User: A protein surface that mixes greasy, polar and charged groups asks a binder to shield the first from water without stranding the others. How can a nanobody do that on this HNH nuclease domain-containing protein from Pseudomonadota?

Target: MEEQWKQISNWPHYAVSNCGRIKRLTTVKSGIAGAILSQFLVCGYPSVNFTDTGRRKSVRVHRLVAEAFLPRPKGTTEVNHIDATRSNNQVSNLEWVSASGNRKHGYDHGANDAKGERNGHSKLTEQGVREIRSRVPLTRSAQAELATKYGISVATVMDVAAKRTWKHVE

Starting nanobody: QVQLAESGGGLVQPGGSLRLSCSASGGSFNFLAMGWYRQAPGKQRELVASILTADGGTTNYADSVKGRFTISRDNVEKRVYLEMNNLKPEDTAVYYCNAIGTTKEYWGQGTQVTVSS

The predicted pose of the binder on its target:
């Protein structure tokens, strides 16, 4: 599938792709035209920072993709990850849902029922994902080291290494 | 295949004016933005000016050219222009047209602008 880009209507200097990437369309001190924005987690959701004259905002990537590429049914207000993988923001993995429908989906998949401890406190960034993947194949000690370094489980390290998560990062 | 072609460069005295033009050819295309970059010998390429294709045509300028340069766009002919007034020796560079499409970025071959007394 060829990557397609749409300008973001409330942030005209930025565009979003159907693969979950964000680019700057103009050059300023904070960004170069054509540059792909780095992503970071906010409460477990991949996010980007937008900067415009007189304003700055962190915006969630999955919502940007859905708003640009998915028709929004009446009564839907939230965007759900169909495979429950918050880092998989390609358009085919996203759907508009109602608030009650979104809570049910998350509950059924256990995404919101983790023990509640340290959820959303991961230090994992795109740079961390690239580090994990650069060290494949991972020894058991490397798995533990990376899990500790980024505040994630060994299972999560292996999901990243296998490209089951963070599929937008190479 | 999309190609960008610049014209209007040349030699001019300090305080003079030039108008650069960039045209796109080679197929049907939709750009998200167009602009001008420049590169002087031994220096990094830098943005001069850019213009969005959306309604309103938001513009952006390098601080060094604000008030002297004006970018504009012809929506019908898919051209972008750079009006350069009150030119200074430090404006001497190769000027490149740039366009950001939906799938890729395009660059022209460049046109030389020389400001010399």
């Amino acid at each position: 599938m060829e990557e397609q880009w749409k300008q973001i209507s409330n942030w005209p200097h930025y565009a979003v792709s159907n693969c979950g990437r964000i680019k700057r369309l103009t050059t300023v001190k904070s960004g170069i035209a054509g540059a792909i924005l780095s992503q970071f987690l906010v409460c477990g959701y991949p996010s980007v920072n937008f900067t415009d004259t007189g304003r700055r905002k962190s915006v969630r990537v999955h919502r940007l993709v859905a708003e640009a590429f998915l028709p929004r049914p009446k009564g839907t207000t939230e965007v759900n990850h169909i495979d429950a993988t918050r880092s998989n923001n390609q358009v085919s993995n996203l759907e508009w849902v109602s608030a009650s429908g979104n809570r049910k989906h998350g509950y059924d998949h256990g995404a919101n029922d983790a023990k509640g401890e340290r959820n959303g406190h991961s230090k994992l960034t795109e740079q961390g994902v690239r580090e994990i993947r650069s060290r494949v194949p991972l020894t058991r000690s490397a798995q533990a080291e990376l899990a500790t370094k980024y505040g994630i489980s060994v299972a999560t390290v292996m999901d990243v290494a296998a490209k089951r998560t963070w599929k937008h990062v190479e | 295949q999309v190609q960008l072609a610049e014209s209007g460069g040349g030699l001019v005295q300090p305080g003079g004016s030039l108008r650069l033009s960039c045209s796109a050819s080679g197929g049907s295309f939709n750009f998200l933005a167009m602009g001008w970059y420049r590169q002087a010998p031994g220096k990094q390429r830098e943005l001069v000016a850019s213009i969005l294709t959306a309604d309103g045509g938001t513009t952006n300028y390098a601080d060094s050219v604000k008030g002297r340069f004006t970018i504009s766009r012809d929506n019908v002919e898919k051209r972008v222009y750079l009006e350069m007034n009150n030119l200074k020796p430090e404006d001497t560079a190769v000027y490149y047209c740039n366009a950001i499409g939906t799938t890729k970025e395009y660059w022209g071959q460049g046109t030389q602008v020389t400001v010399s007394s």

Reply: We can compare substitutions against the reference, meaning the best design so far. All structures and outcomes here come from computation, not measurement. Numbering is sequential along each chain, with no antibody scheme.

User: What does Asn30Asp do in the binder's CDR1?

Reply: The starting nanobody has no reliable placement, so Asn30's partners are unknown. The design underperforms in silico. It too lacks a clear position, leaving the cost of the carboxylate unexplained.

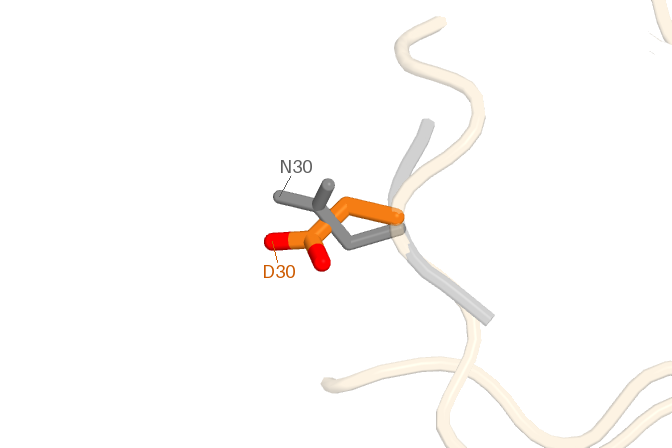
Asn30Asp, with the old side chain gray and the new orange; target residues, elsewhere blue, are too distant to draw. Here and below, any dashes link polar atoms that lie close in one sampled model; the text goes by what most predictions agree on, which may be fewer bonds.

User: And Ala54His in CDR2 with Ile100Glu in CDR3?

Reply: Neither original residue has dependable contacts. The pair is inferior by the score. Docking stays uncertain, and the added ring and added charge cannot be judged separately.

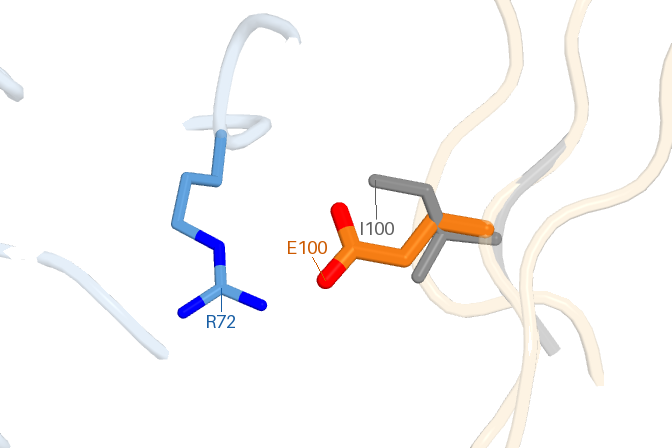
Ile100Glu with target Arg72, the old binder overlaid on the new pose.

User: What about Ser50Met in CDR2?

Reply: Ser50 has no established partner. The design underperforms in silico, and no trustworthy contacts emerge for the long, flexible methionine.

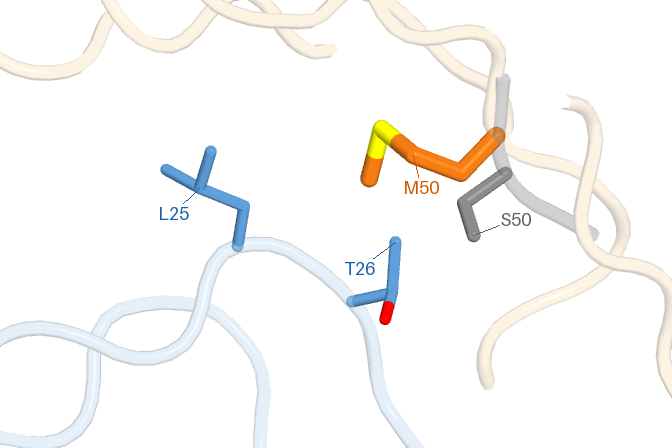
Ser50Met with target Leu25 and Thr26.

User: Gly101Arg, in CDR3?

Reply: Gly101's contacts are unknown. By the score, arginine is inferior. It adds charge and restricts the backbone, but the placement is too doubtful to reveal a cause.

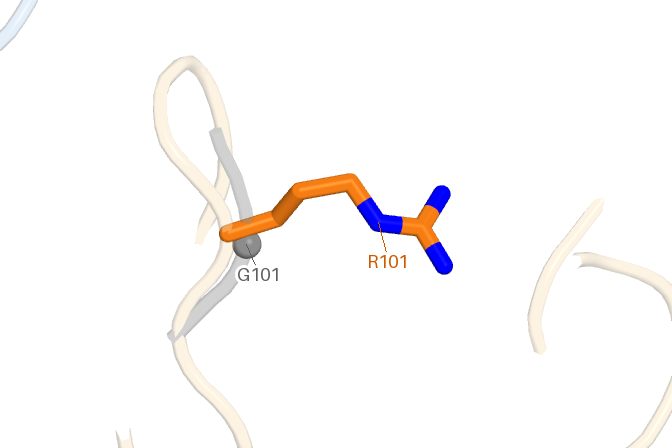
Gly101Arg, the old binder overlaid on the new pose, with no target residue nearby.

User: How does Glu105Phe fare in that loop?

Reply: Glu105 cannot be placed against the target. Trading its acid for an aromatic ring underperforms in silico, with no settled contacts to say why.

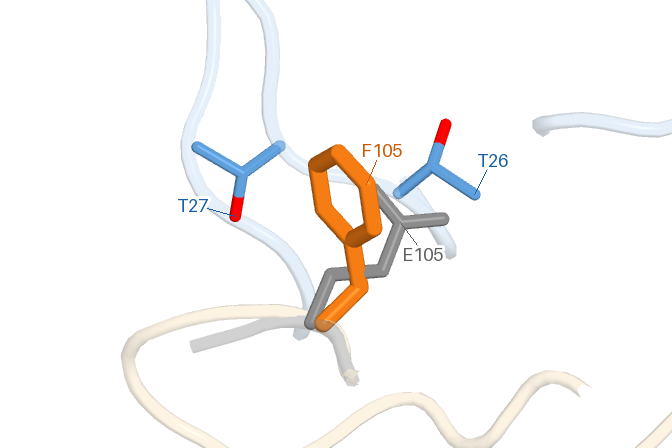
Glu105Phe with target Thr26 and Thr27, the old binder overlaid on the new pose.

User: And Ser50Val?

Reply: Ser50's partners remain undefined. Valine, branched and nonpolar, is inferior by the score and leaves the docking unresolved.

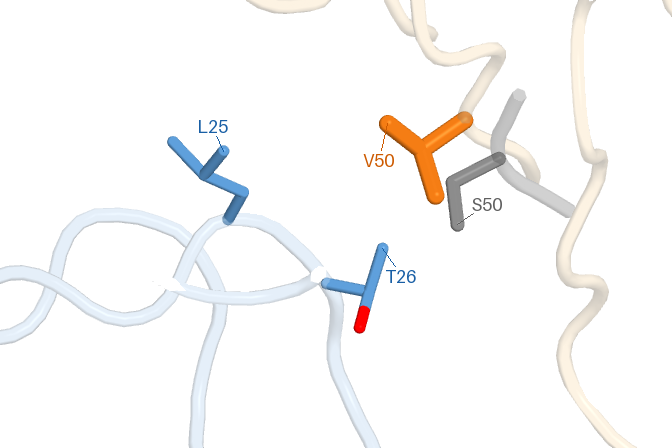
Ser50Val with target Leu25 and Thr26.

User: Ser50Tyr?

Reply: Replacing the same unplaced serine, tyrosine also underperforms in silico and yields no reliable pose. Methionine, valine and tyrosine are all larger and greasier than serine, so this position may prefer something small and polar.

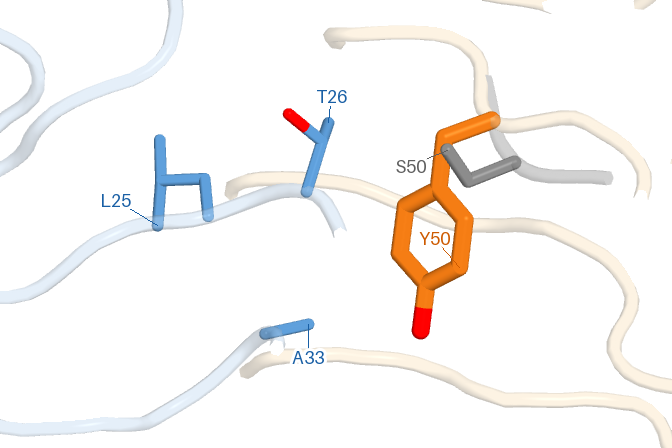
Ser50Tyr with target Leu25, Thr26 and Ala33.

User: What about Ala54His with Thr102Leu in CDR3?

Reply: Neither Ala54 nor Thr102 has assignable contacts. The design is inferior by the score, so the start remains the reference. Its pose is uncertain, and although both histidine designs fall short, neither isolates that substitution.

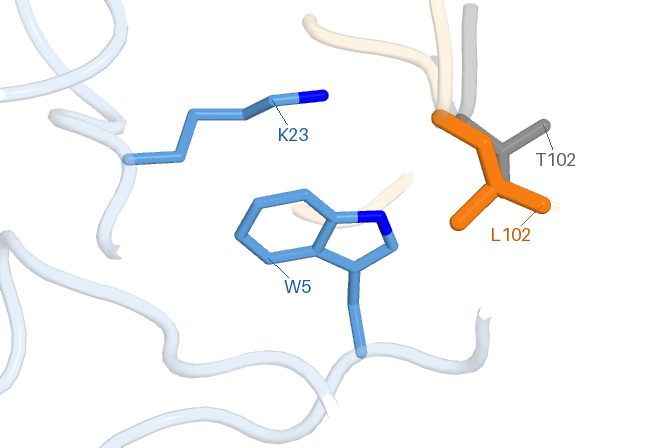
Thr102Leu with target Trp5 and Lys23, the old binder overlaid on the new pose.

User: What does Thr58Gly do in CDR2?

Reply: Thr58 has no known partner. The modelled interface improves, and this design becomes the reference. The nanobody now takes a credible position, with Gly58 grazing target His13. So faint a contact explains little; removing a branched side chain may relieve crowding or free the backbone.

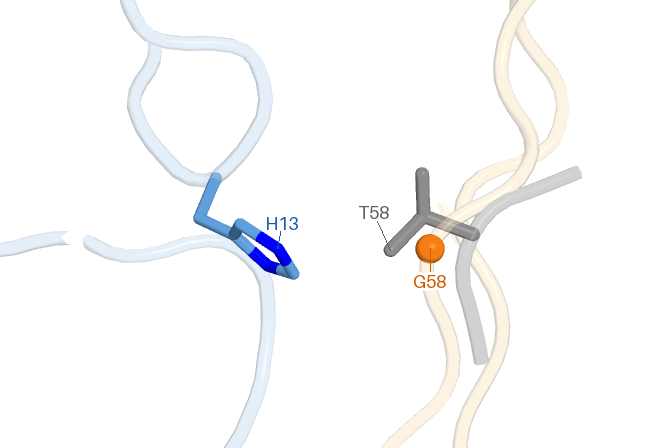
Thr58Gly with target His13.

User: With Gly58 kept, what about Thr102Glu?

Reply: Binder Thr102 forms a backbone-to-backbone hydrogen bond with Trp5, in a target strand. Glutamate underperforms in silico, and the defined pose disappears. Repulsion from target Glu2 and Glu3 is one possible cause.

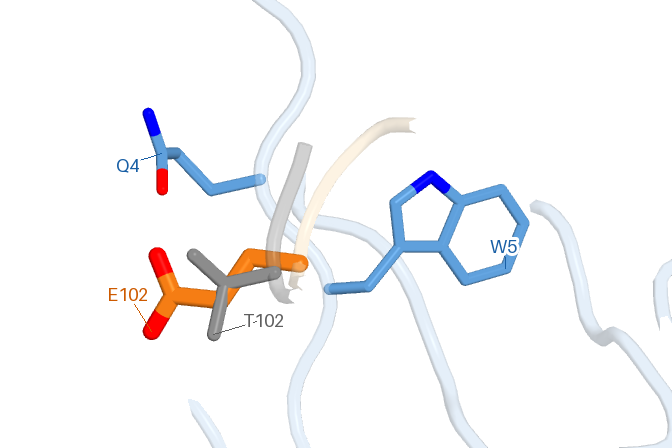
Thr102Glu with target Gln4 and Trp5, the variant overlaid on the earlier pose.

User: And Ala54Ser?

Reply: Ala54 only brushes target Gln7. Serine outperforms it in silico and joins Gly58 in the reference. Ser54 hydrogen-bonds to Gln7, which probably explains the gain: a hydroxyl can partner an amide while adding little bulk.

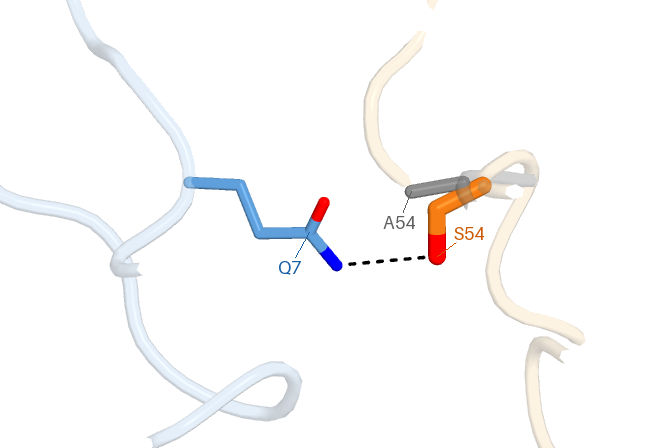
Ala54Ser with target Gln7.

User: How does Thr102Arg fare?

Reply: Thr102 still pairs with the backbone of target Trp5. With arginine, the modelled interface deteriorates sharply. That bond survives, but the one from binder Ser54 to target Gln7 is lost, suggesting that the long side chain shifts the binder. Both charges fare poorly here, so size or threonine's strand-favoring branch may matter more than charge.

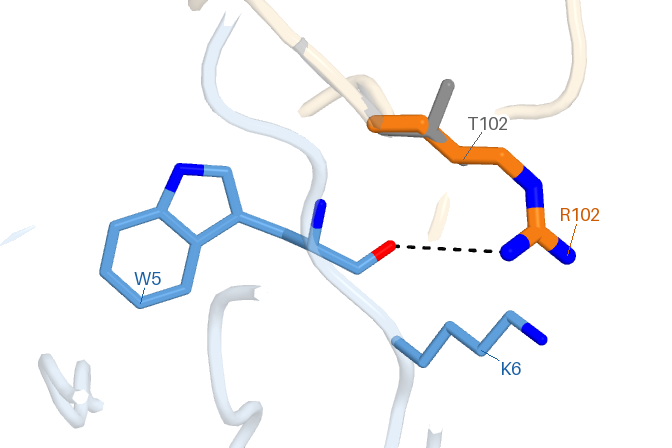
Thr102Arg with target Trp5 and Lys6.

User: What about Gly101Asp?

Reply: Gly101 lightly contacts target Trp5. This design is far inferior by the score. The nanobody docks differently, with Asp101 just reaching target Thr26. Since arginine also fell short, the loop may need glycine's smallness or flexibility.

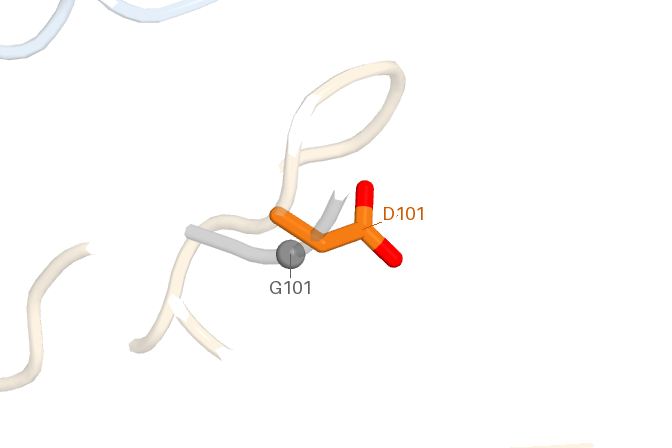
Gly101Asp, the old binder overlaid on the new pose, with no target residue nearby.

User: And Met34Ala in CDR1 with Glu105Asp?

Reply: Met34 makes no consistent target contact, while Glu105 skims target Ala33 and Gly34. The modelled interface improves, and both substitutions enter the reference. Binder Ala34 also lacks a steady partner, but Asp105 forms a salt bridge with target Lys23. The shorter acid plausibly positions its charge better, though neither substitution is tested alone.

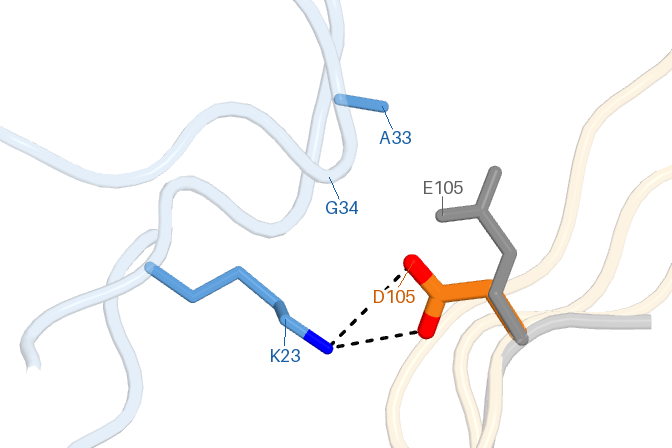
Glu105Asp with target Lys23, Ala33 and Gly34.

User: What about Leu32Ile in CDR1 with Ser54Arg?

Reply: Leu32 nestles against target Trp5 and Leu25, and Ser54 bonds to target Gln7. The design underperforms in silico by a wide margin. Ile32 keeps Leu25 but loses Trp5, while Arg54 rests against Gln7 without the hydrogen bond. Isoleucine branches closer to the backbone, which may spoil the fit, but either loss could be responsible.

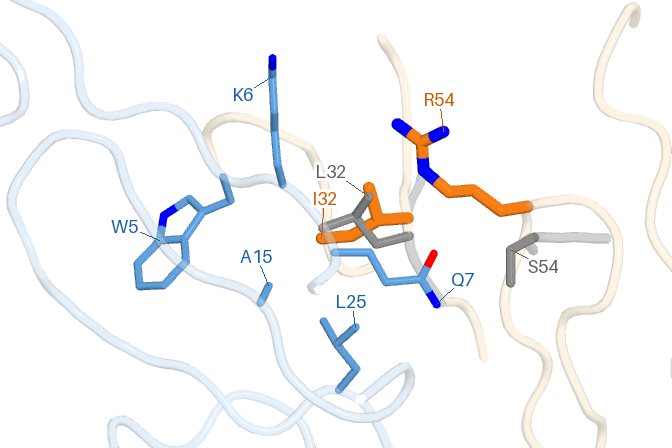
Leu32Ile and Ser54Arg with target Trp5, Lys6, Gln7, Ala15 and Leu25.

User: Ser54Ala with Gly56Ser, both in CDR2?

Reply: Ser54 has its bond to target Gln7, and Gly56 has no lasting contact. The design is about level by the score, so the reference stands. Ala54 merely brushes Gln7, Ser56 finds no steady partner, and binder Tyr37 gains packing against target Thr27. That gain may offset the lost bond, or the bond may be worth little.

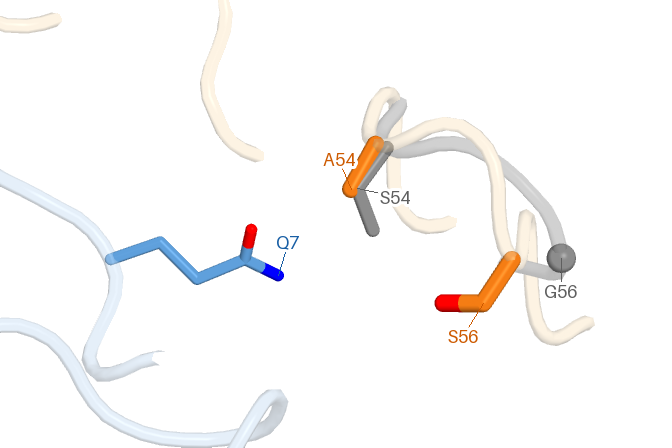
Ser54Ala and Gly56Ser with target Gln7.

User: And Leu32Lys with Thr102Ile?

Reply: Leu32 lies against target Trp5 and Leu25, and Thr102 bonds to Trp5's backbone. The modelled interface deteriorates greatly, and no dependable pose remains. Burying lysine's charge on a hydrophobic patch is probably costly, but isoleucine may contribute, since every design replacing Thr102 falls short.

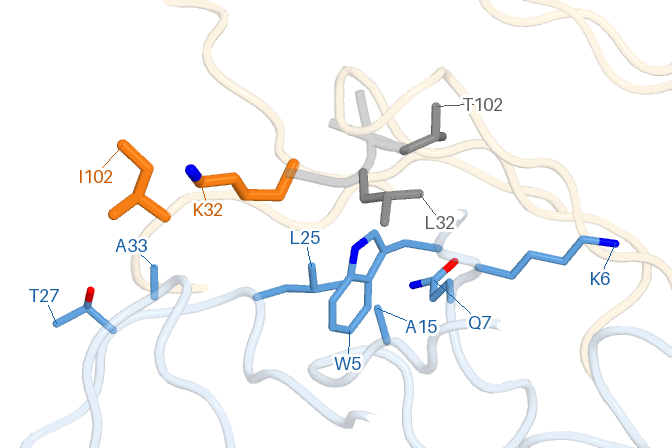
Leu32Lys and Thr102Ile with target residues including Trp5, Gln7 and Leu25.

User: Which design is best overall?

Reply: The one carrying Met34Ala, Ala54Ser, Thr58Gly and Glu105Asp. It is far superior to the start by the score, and its interface is confidently predicted.

Its sequence: QVQLAESGGGLVQPGGSLRLSCSASGGSFNFLAAGWYRQAPGKQRELVASILTSDGGGTNYADSVKGRFTISRDNVEKRVYLEMNNLKPEDTAVYYCNAIGTTKDYWGQGTQVTVSS

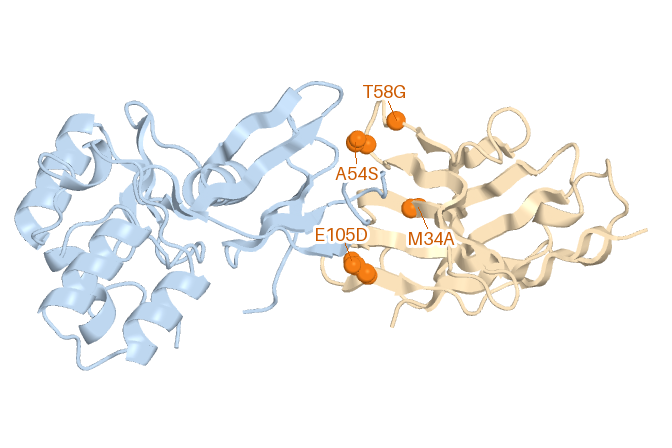
The final complex, target pale blue and binder pale orange, with side chains that differ from the start as orange spheres.

User: So what does this target want from a binder?

Reply: The predictions favor a nonpolar core around target Leu25, built from binder Leu32, Ala33, Leu52 and Ile100. Leu32 also covers target Trp5, Leu52 meets target Pro12, His13 and Thr26, and Ile100 reaches target Ala33.

Around that core, they favor compact polar residues: binder Ser54 for target Gln7, Asp105 for target Lys23, and Thr102 pairing with Trp5 through the backbone, while Thr103 leans on target Glu2. The binder's framework holds target Thr27 through packing by Leu47, a hydrogen bond from Tyr37 and another between Asn60 and the threonine's backbone.

They also favor glycine at binder positions 58 and 101, and more tentatively serine at 50. They argue against long charged side chains at 102 and, on the evidence of paired substitutions only, against replacing Leu32 or adding a bulky residue at 54.